The target was a DNA-binding PadR family transcriptional regulator from Sphingopyxis sp. JAI128.

Target sequence: MTGELRRGSLVIAVLCGLQEERSGGALKVRLADSGVSITEGALYPMLRRLEVQGLLQSQWRMHDSRKKRFYLLTPDGQRARDFLLSNWRTFDTAFEGLRS

Starting antibody Fv, numbered sequentially along each chain: VH: DVQLQESGPSLVKPSQTLSLTCSVTGDDVELDDWSWIRKFPGNRLEYMGYVLDEDFLYYNPSLKSRISITRDTSKNQYYLDLNSVTTEDTATYYCANRHLQYWGQGTLVTVSA VL: DIVLTQSPATLSVTPGNSVSLSCRASQSVGSNLHWYQQKSHESPRLLIKYATELESGIPSRFRGRGRGTRFRLSINSVETEDFGMYFCQQKLGEGSTFGGGTKLEIK

Structure prediction before any mutation:
């Protein structure tokens, strides 16, 4: 189970990991530090898909004498993140209520 | 600062291929997405497409069988080829980055017999 | 395709007065709606990105509002340099479309 996440949970993790603008490499590190393991081969296509869907935007910036592509949430991406987190909290509360 | 400059013929005959060059300074063509846009007489704008690389490109479906957007990173240029033109392709053609923050000055291309 | 309908086609205004331009999308674009200005003999210039975010270097008299299918661009106290064409653009998915434009002209 460690190192793997369902695709839906991974989208939420990516959206949360972009609270601040990050390069793809920095995002991968941020996710790993939080216990979310993802390969570059899975991450970059997901970032592109989310950008196409209007949830992310990206730009090239100079960083350490090299251009890197940085990602951040669009306003729609921020709303999607908040909506998905709210849904997860609602389910968690409902499940705990059912167990009591 | 990023600057874009269109170049190419101002007059093209019907059925020929319209070929334009965008020269980019202040940025590397390899590291961004680059677009072509055109403005018709009457002020209607049309997004034609973009290129990043072989796997990430887009062509407007209205042009898809006629359009090609390519790049040459050694010259820091990217190109538009539009095949089989008609007088309806008469427009001012702009190159721009994908997010349309930086635009060239535009070049008027007239398609006429 | 997502169709953007701008209205009015022409808007005449005396400098110093305020105006509002409309852009309506045929389907929801969320906040992925951007505004451009094009003066005579110039290239388009980005004014507002993501419906409400003012682009760097653009005067604060420009303001964008809306989400979904209905959007407006306001110009408070129009100045003489503001006359020209205004276009909305959506960039949802791989492609993009522009509205037909609104001409802002001196009354």
């Amino acid at each position: 189970m460690t190192g793997e996440l369902r695709r839906g949970s991974l989208v939420i993790a990516v959206l949360c990991g972009l609270q601040e603008e990050r390069s793809g490499g920095a995002l991968k590190v941020r996710l790993a530090d939080s216990g979310v393991s993802i390969t570059e081969g899975a991450l970059y296509p997901m970032l592109r898909r989310l950008e196409v869907q209007g949830l992310l935007q990206s730009q090239w910036r100079m960083h350490d004498s090299r251009k890197k592509r940085f990602y951040l949430l669009t306003p729609d991406g921020q709303r999607a993140r908040d909506f998905l987190l709210s849904n997860w909290r609602t389910f968690d509360t409902a499940f705990e209520g059912l167990r009591s | 600062d990023v600057q874009l400059q269109e170049s190419g013929p101002s007059l093209v005959k019907p059925s020929q291929t319209l070929s334009l060059t965008c020269s980019v300074t202040g940025d590397d063509v390899e590291l961004d997405d680059w677009s072509w846009i055109r403005k018709f007489p009457g002020n209607r704008l049309e997004y034609m497409g973009y290129v990043l690389d072989e796997d990430f490109l887009y062509y407007n479906p209205s042009l898809k069988s006629r359009i090609s957007i390519t790049r040459d990173t050694s010259k820091n240029q990217y190109y538009l080829d539009l095949n089989s033109v008609t007088t309806e392709d008469t427009a001012t053609y702009y190159c721009a980055n994908r997010h349309l923050q930086y635009w060239g000055q535009g070049t008027l291309v007239t398609v006429s017999a | 395709d997502i169709v953007l309908t701008q209205s009015p086609a022409t808007l005449s205004v005396t400098p110093g007065n305020s105006v509002s331009l409309s852009c309506r999308a045929s389907q929801s674009v969320g906040s992925n709606l951007h505004w451009y200005q094009q003066k005579s003999h110039e290239s388009p210039r980005l004014l507002i990105k993501y419906a409400t975010e003012l682009e760097s270097g653009i005067p604060s008299r420009f303001r964008g509002r809306g989400r979904g299918t209905r959007f407006r661009l306001s110009i408070n106290s129009v100045e003489t340099e503001d006359f020209g064409m205004y276009f909305c653009q959506q960039k949802l998915g791989e492609g993009s479309t522009f509205g037909g434009g609104t001409k802002l002209e001196i009354k």

All structures and outcomes here were computed predictions, and none was confirmed by experiment.

The first mutant carried E to R at position 94 of VL, in CDR-L3. What this did, basically, was reduce predicted binding. E94 had formed a salt bridge with target R48, whereas the arginine mutant could not be placed on the target with confidence. Reversing the charge probably turned an attraction to R48 into a repulsion. The parent sequence kept E94.

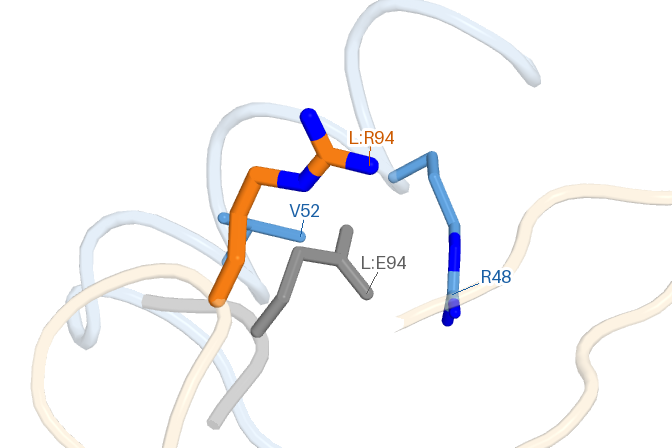
VL E to R at position 94 near target R48 and V52, with the old side chain in gray, the new one in orange and target residues in blue. Only one of the repeated predictions is pictured each time, with dashes for its possible hydrogen bonds; the description keeps to bonds found in a majority of the models.

With Y to Q at position 50 of VH, in CDR-H2, the modelled grip on the target tightened. Neither the tyrosine nor the glutamine touched the target consistently, so the contacts did not explain the gain. An indirect effect on the neighbouring loops was possible. VH Q50 entered the parent sequence.

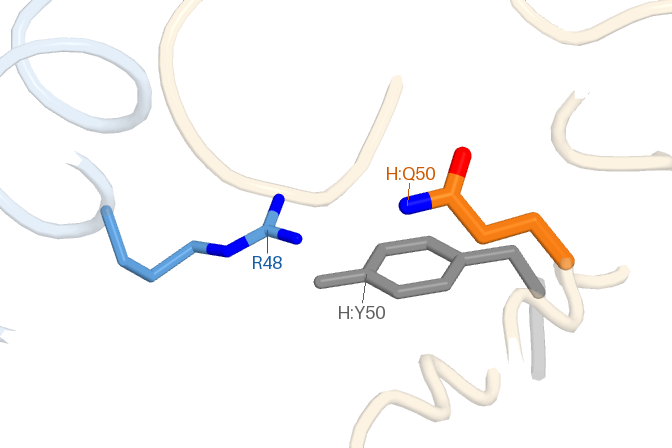
VH Y to Q at position 50, shown with target R48.

Replacement of L to H at position 31 of VH, in CDR-H1, made the Fv bind better in the prediction. The leucine had rested against target W60, M62 and K67. The histidine still lay against W60 and K67, gave up the packing with M62, and added a hydrogen bond from its backbone to K67. That bond, perhaps helped by a flat ring suited to the tryptophan, may have accounted for the gain. H31 was carried forward.

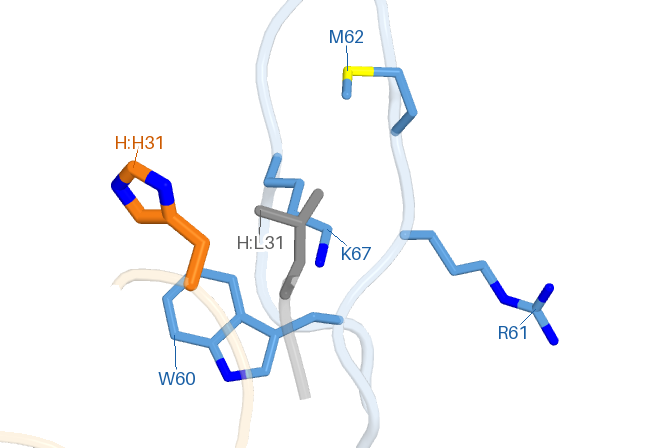
VH L to H at position 31, with target W60, R61, M62 and K67.

In CDR-H3, R to Y at position 98 of VH was computed to be a strongly affinity-reducing change. R98 had made a salt bridge with target E51 and a hydrogen bond to S58, although it lay close to the like charge of target R69. No reliable binding arrangement emerged with tyrosine. A neutral ring could not reproduce the charge pairing with E51, which likely outweighed any relief from repulsion. R98 stayed.

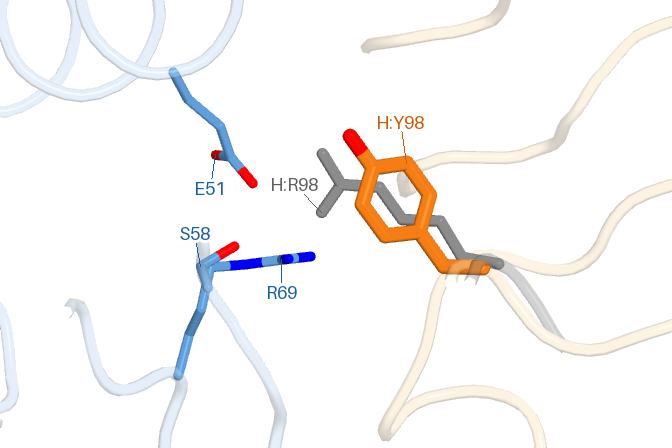
VH R to Y at position 98, with the mutant overlaid on the parent's pose beside target E51, S58 and R69.

Y to M at position 50 of VL, in CDR-L2, was assessed next, and the mutant was predicted to underperform the parent sequence by a wide margin. The tyrosine had lain across target Q57, T74 and P75. With methionine, the position of the Fv became uncertain. This patch seemed to need a broad, rigid ring that a thin, flexible side chain could not imitate, and VL Y50 was retained.

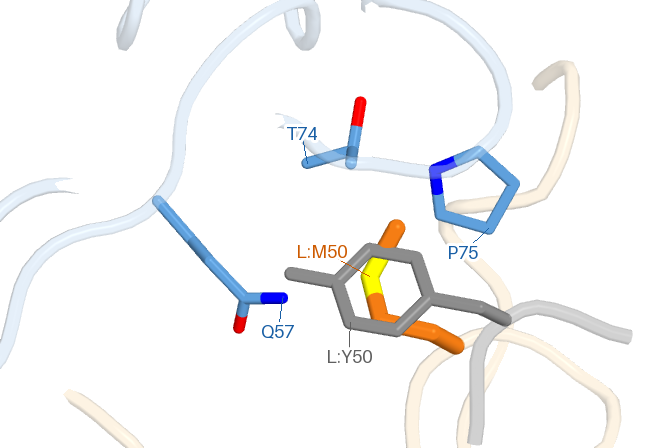
VL Y to M at position 50, with target Q57, T74 and P75.

When S to M at position 31 of VL was put into CDR-L1, predicted affinity fell. The serine had hydrogen-bonded to target D76 and R79 through its hydroxyl, and to D76 through its backbone. Methionine kept the backbone bond and leaned on target P75, but lost the side-chain bonds. The added nonpolar contact apparently did not repay that loss beside charged residues, and the replacement was dropped.

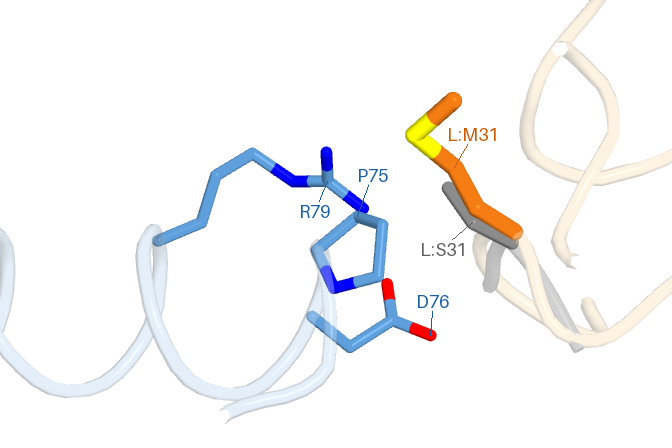
VL S to M at position 31, with target P75, D76 and R79.

The effect of D to M at position 33 of VH, in CDR-H1, was to cut predicted binding sharply. D33 had joined target W60 by a hydrogen bond and target R69 by a salt bridge. The methionine mutant gave no trustworthy complex. A short carboxylate could serve both partners at once, which a longer, uncharged side chain presumably could not. The parent sequence was unchanged.

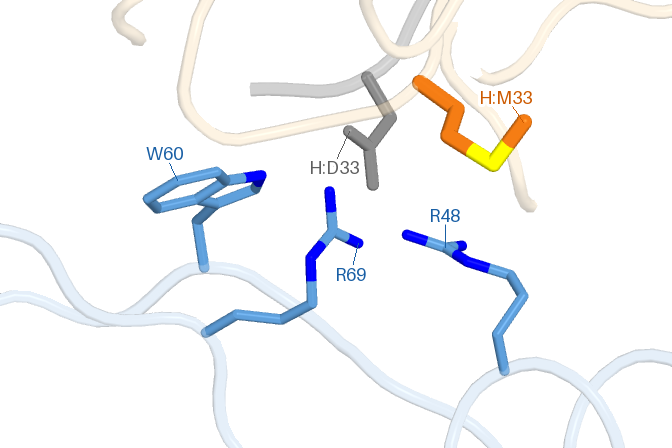
VH D to M at position 33, with the mutant superposed on the parent's pose near target R48, W60 and R69.

With D to P at position 28 of VH, also in CDR-H1, the computed grip loosened. D28 had only grazed target K67, and the proline made no lasting contact. Further along the loop, VH D32 lost its salt bridge to K67. Proline restricts the backbone and may have reshaped the loop, although this mutant did not show whether the lost bridge itself mattered. D28 was kept.

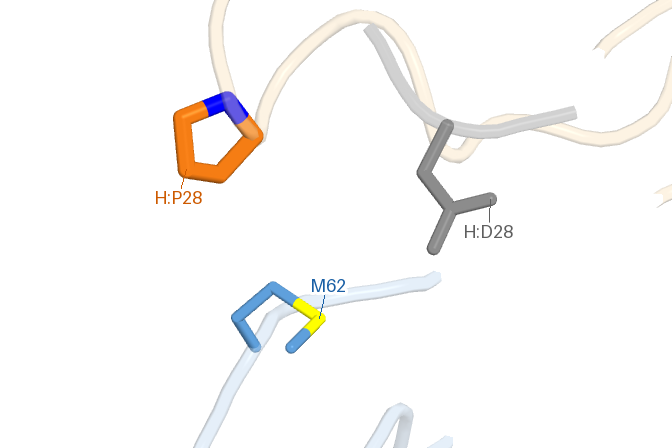
VH D to P at position 28, with the old binder overlaid on the new pose near target M62.

In CDR-H2, L to Y at position 52 of VH made the Fv a worse predicted binder. The leucine had brushed target R48 and R69, while the tyrosine pressed against target W60 and K67 and the Fv shifted. VH E30 gained packing with M62, VH D53 a salt bridge with K67, and VH F56 packing with W60. In exchange, VH D27 lost its bridge to K67, and VH H31 and D32 lost their packing with W60. The larger ring appeared to compete with CDR-H1 for the same surface, and it was not adopted.

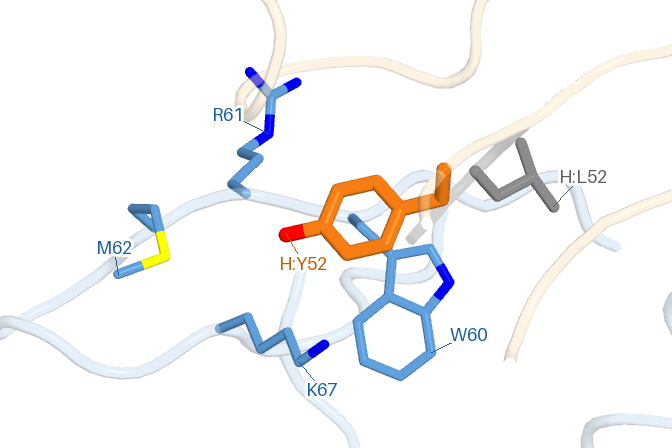
VH L to Y at position 52, with the old binder overlaid on the new pose beside target W60, R61, M62 and K67.

For the modelled complex, N to R at position 32 of VL, in CDR-L1, was a change that greatly reduced affinity. N32 had hydrogen-bonded to target D76, and the arginine mutant found no convincing placement. Although arginine can pair with aspartate, it was probably too long for a site that a compact amide already reached. N32 remained.

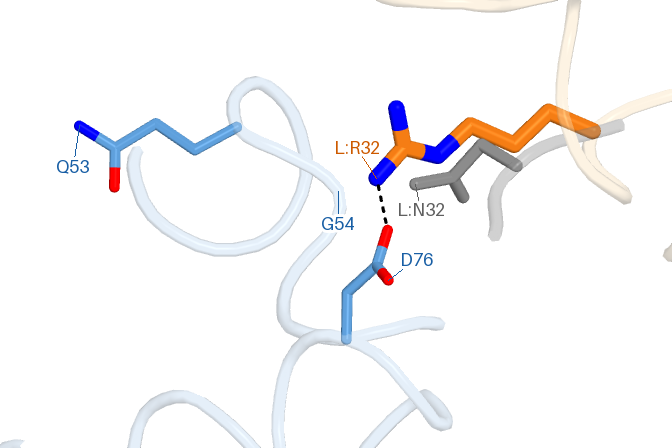
VL N to R at position 32, with target Q53, G54 and D76.

On assessment of V to L at position 29 of VL, in CDR-L1, the mutant fell short of the parent sequence in predicted binding. Both side chains made only glancing contact with target D76, yet the Fv moved. Framework residue VL R67 gained a salt bridge with D76, while VH D27 lost its bridge to target K67 and VH H31 and D32 lost their packing against target W60. A little extra bulk in VL may have tilted the Fv at the expense of VH. V29 was retained.

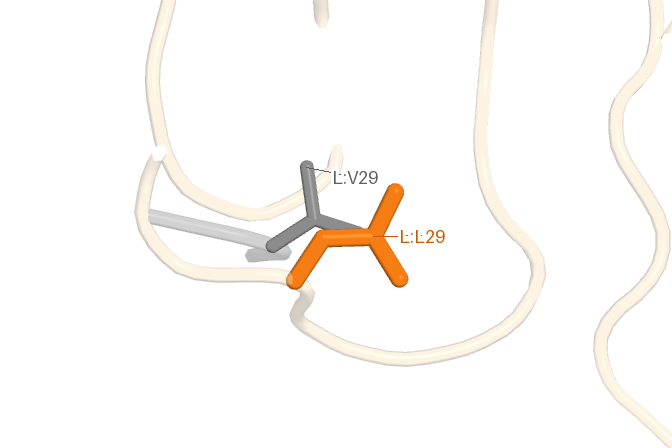
VL V to L at position 29, with no target residue near enough to be drawn.

When H to D at position 31 of VH was introduced, computed affinity fell steeply. The histidine had packed against target W60 and K67, with a backbone hydrogen bond to K67. Aspartate hardly reached either residue, and neighbouring VH D32 lost its salt bridge to K67. Since leucine had also packed here, the position seemed to need enough bulk to cover W60 more than it needed another negative charge in an already acidic loop. H31 stayed.

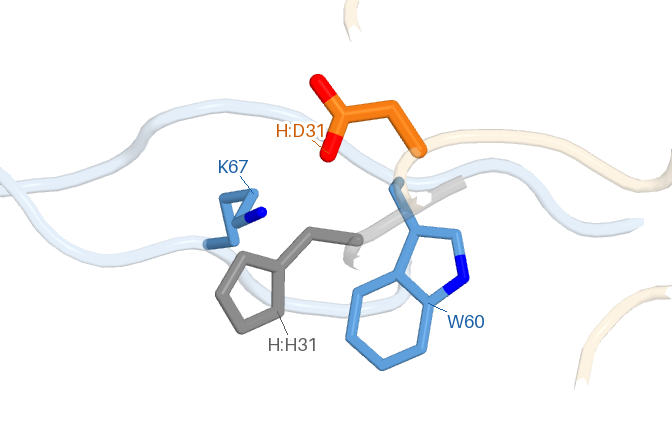
VH H to D at position 31, with target W60 and K67.

What F to D at position 56 of VH did was boost predicted binding. In this CDR-H2 position the phenylalanine had leaned against target R48, and the aspartate formed a salt bridge with it instead. VH R98 also gained a hydrogen bond to the backbone of target S58. An opposite charge appeared to suit R48 better than an aromatic face did. D56 joined Q50 and H31 in the VH of the parent sequence.

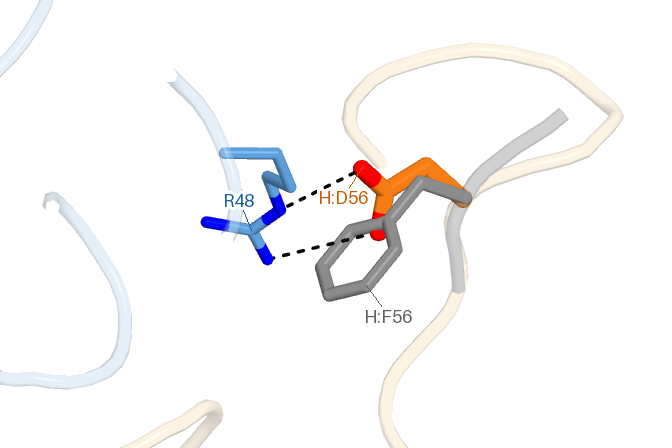
VH F to D at position 56, with target R48.

With D to N at position 32 of VH, in CDR-H1, the predicted grip neither tightened nor loosened appreciably. D32 had packed against target W60 and formed a salt bridge with K67, whereas asparagine only skimmed both. These contacts therefore seemed to contribute little on balance, perhaps because VH D27 and H31 engaged the same target residues. The parent sequence kept D32.

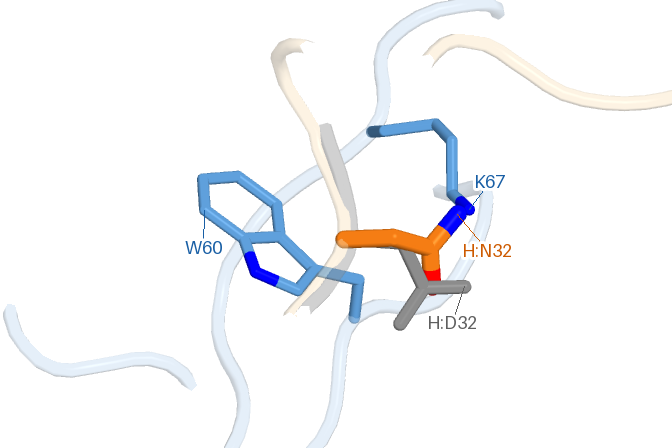
VH D to N at position 32, with target W60 and K67.

L to Y at position 52 of VH, now on the parent sequence carrying D56, made the Fv bind far worse in the prediction. Light contact with target R48 and R69 again gave way to packing against W60 and K67, and the Fv again shifted. VH D27 lost its salt bridge to K67, and VH H31 lost both its packing and its backbone bond to that lysine. In both backgrounds, the tyrosine seemed to displace CDR-H1. L52 was kept.

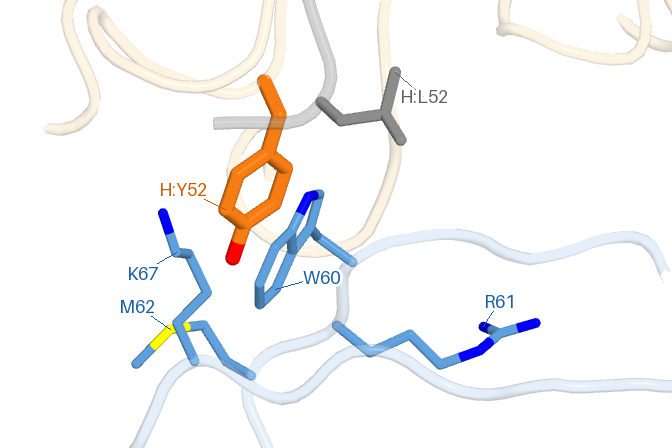
VH L to Y at position 52, with the old binder superposed on the new pose near target W60, R61, M62 and K67.

On the same parent sequence, R to Y at position 98 of VH was a change that severely reduced modelled affinity. The arginine had bridged to target E51 and hydrogen-bonded to the side chain and backbone of S58, despite nearby target R48 and R69. Tyrosine merely brushed R48 and V52. New bonds appeared from the VH H31 backbone to target W60, from VH D33 to R48 and from VH H99 to E51. However, H31 lost its backbone bond to target K67, and VH D32 lost its packing with W60 and its bridge to K67. The new bonds apparently could not replace the arginine's anchoring, and R98 stayed.

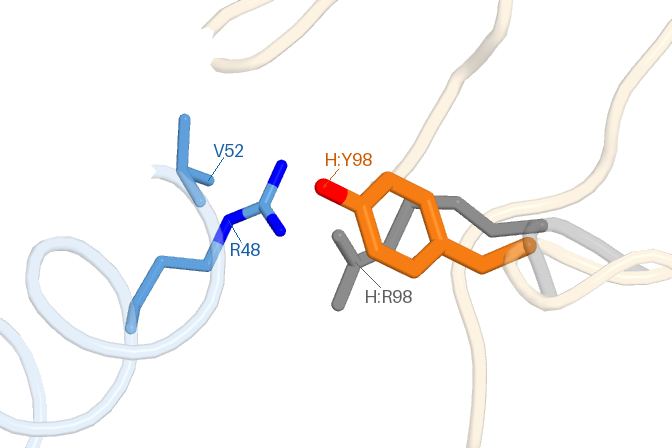
VH R to Y at position 98, with the old binder overlaid on the new pose beside target R48 and V52.

G to F at position 93 of VL, in CDR-L3, was assessed, and the mutant was predicted to underperform the parent sequence. The glycine had formed a backbone-to-backbone hydrogen bond with target V52. Phenylalanine preserved it and added packing against V52, but VH R98 lost its hydrogen bonds to the side chain and backbone of target S58. The local gain probably cost more at CDR-H3 than it was worth, and G93 was retained.

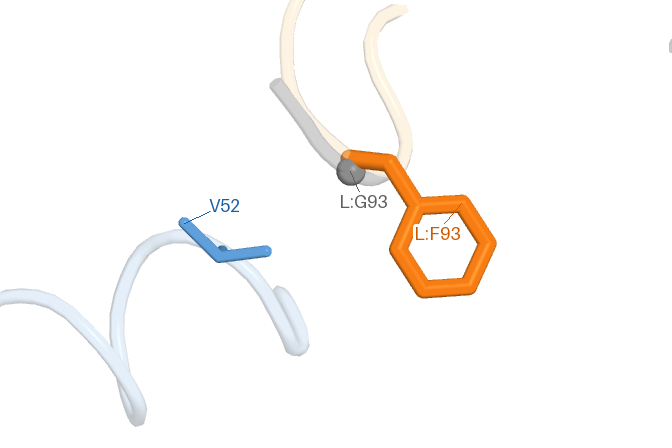
VL G to F at position 93, with target V52.

The best design overall carried three VH replacements: Y to Q at position 50, L to H at position 31 and F to D at position 56. It was predicted to bind far better than the starting Fv, with moderate confidence in the modelled interface.

Final sequence: VH: DVQLQESGPSLVKPSQTLSLTCSVTGDDVEHDDWSWIRKFPGNRLEYMGQVLDEDDLYYNPSLKSRISITRDTSKNQYYLDLNSVTTEDTATYYCANRHLQYWGQGTLVTVSA VL: DIVLTQSPATLSVTPGNSVSLSCRASQSVGSNLHWYQQKSHESPRLLIKYATELESGIPSRFRGRGRGTRFRLSINSVETEDFGMYFCQQKLGEGSTFGGGTKLEIK

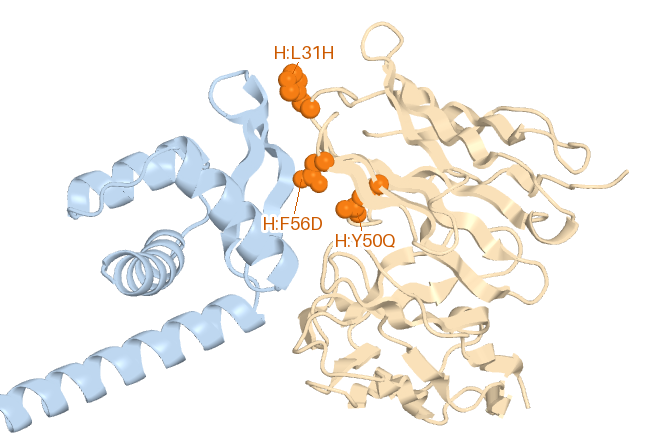
The whole final complex, with the target in pale blue, the binder in pale orange and the side chains that differ from the start as orange spheres.

Taken together, the predictions favored acidic VH residues facing the target's basic ones: D33 at R69, D56 at R48 and, though never varied, D27 at K67. They favored histidine at VH 31 against target W60 and K67, and arginine at VH 98 to engage E51 and S58, with VH H99 also bonding to the S58 backbone. VH 32 tolerated a neutral amide, and glutamine was preferred to tyrosine at VH 50 for no reason visible in the contacts.

In VL, the predictions favored small hydrogen-bonding side chains, S31 and N32, at target D76, and the aromatic Y50 over target Q57, T74 and P75. Glutamate was preferred to arginine at VL 94, although in the final complex it lay against target V52 and no longer bridged to R48. The changes to avoid were removal of the charge at VH 33 or 98, aspartate at VH 31, proline at VH 28, and extra bulk at VH 52 or VL 29, 31, 32 and 93. Larger side chains often made new contacts, but tended to disturb existing ones that appeared to matter more.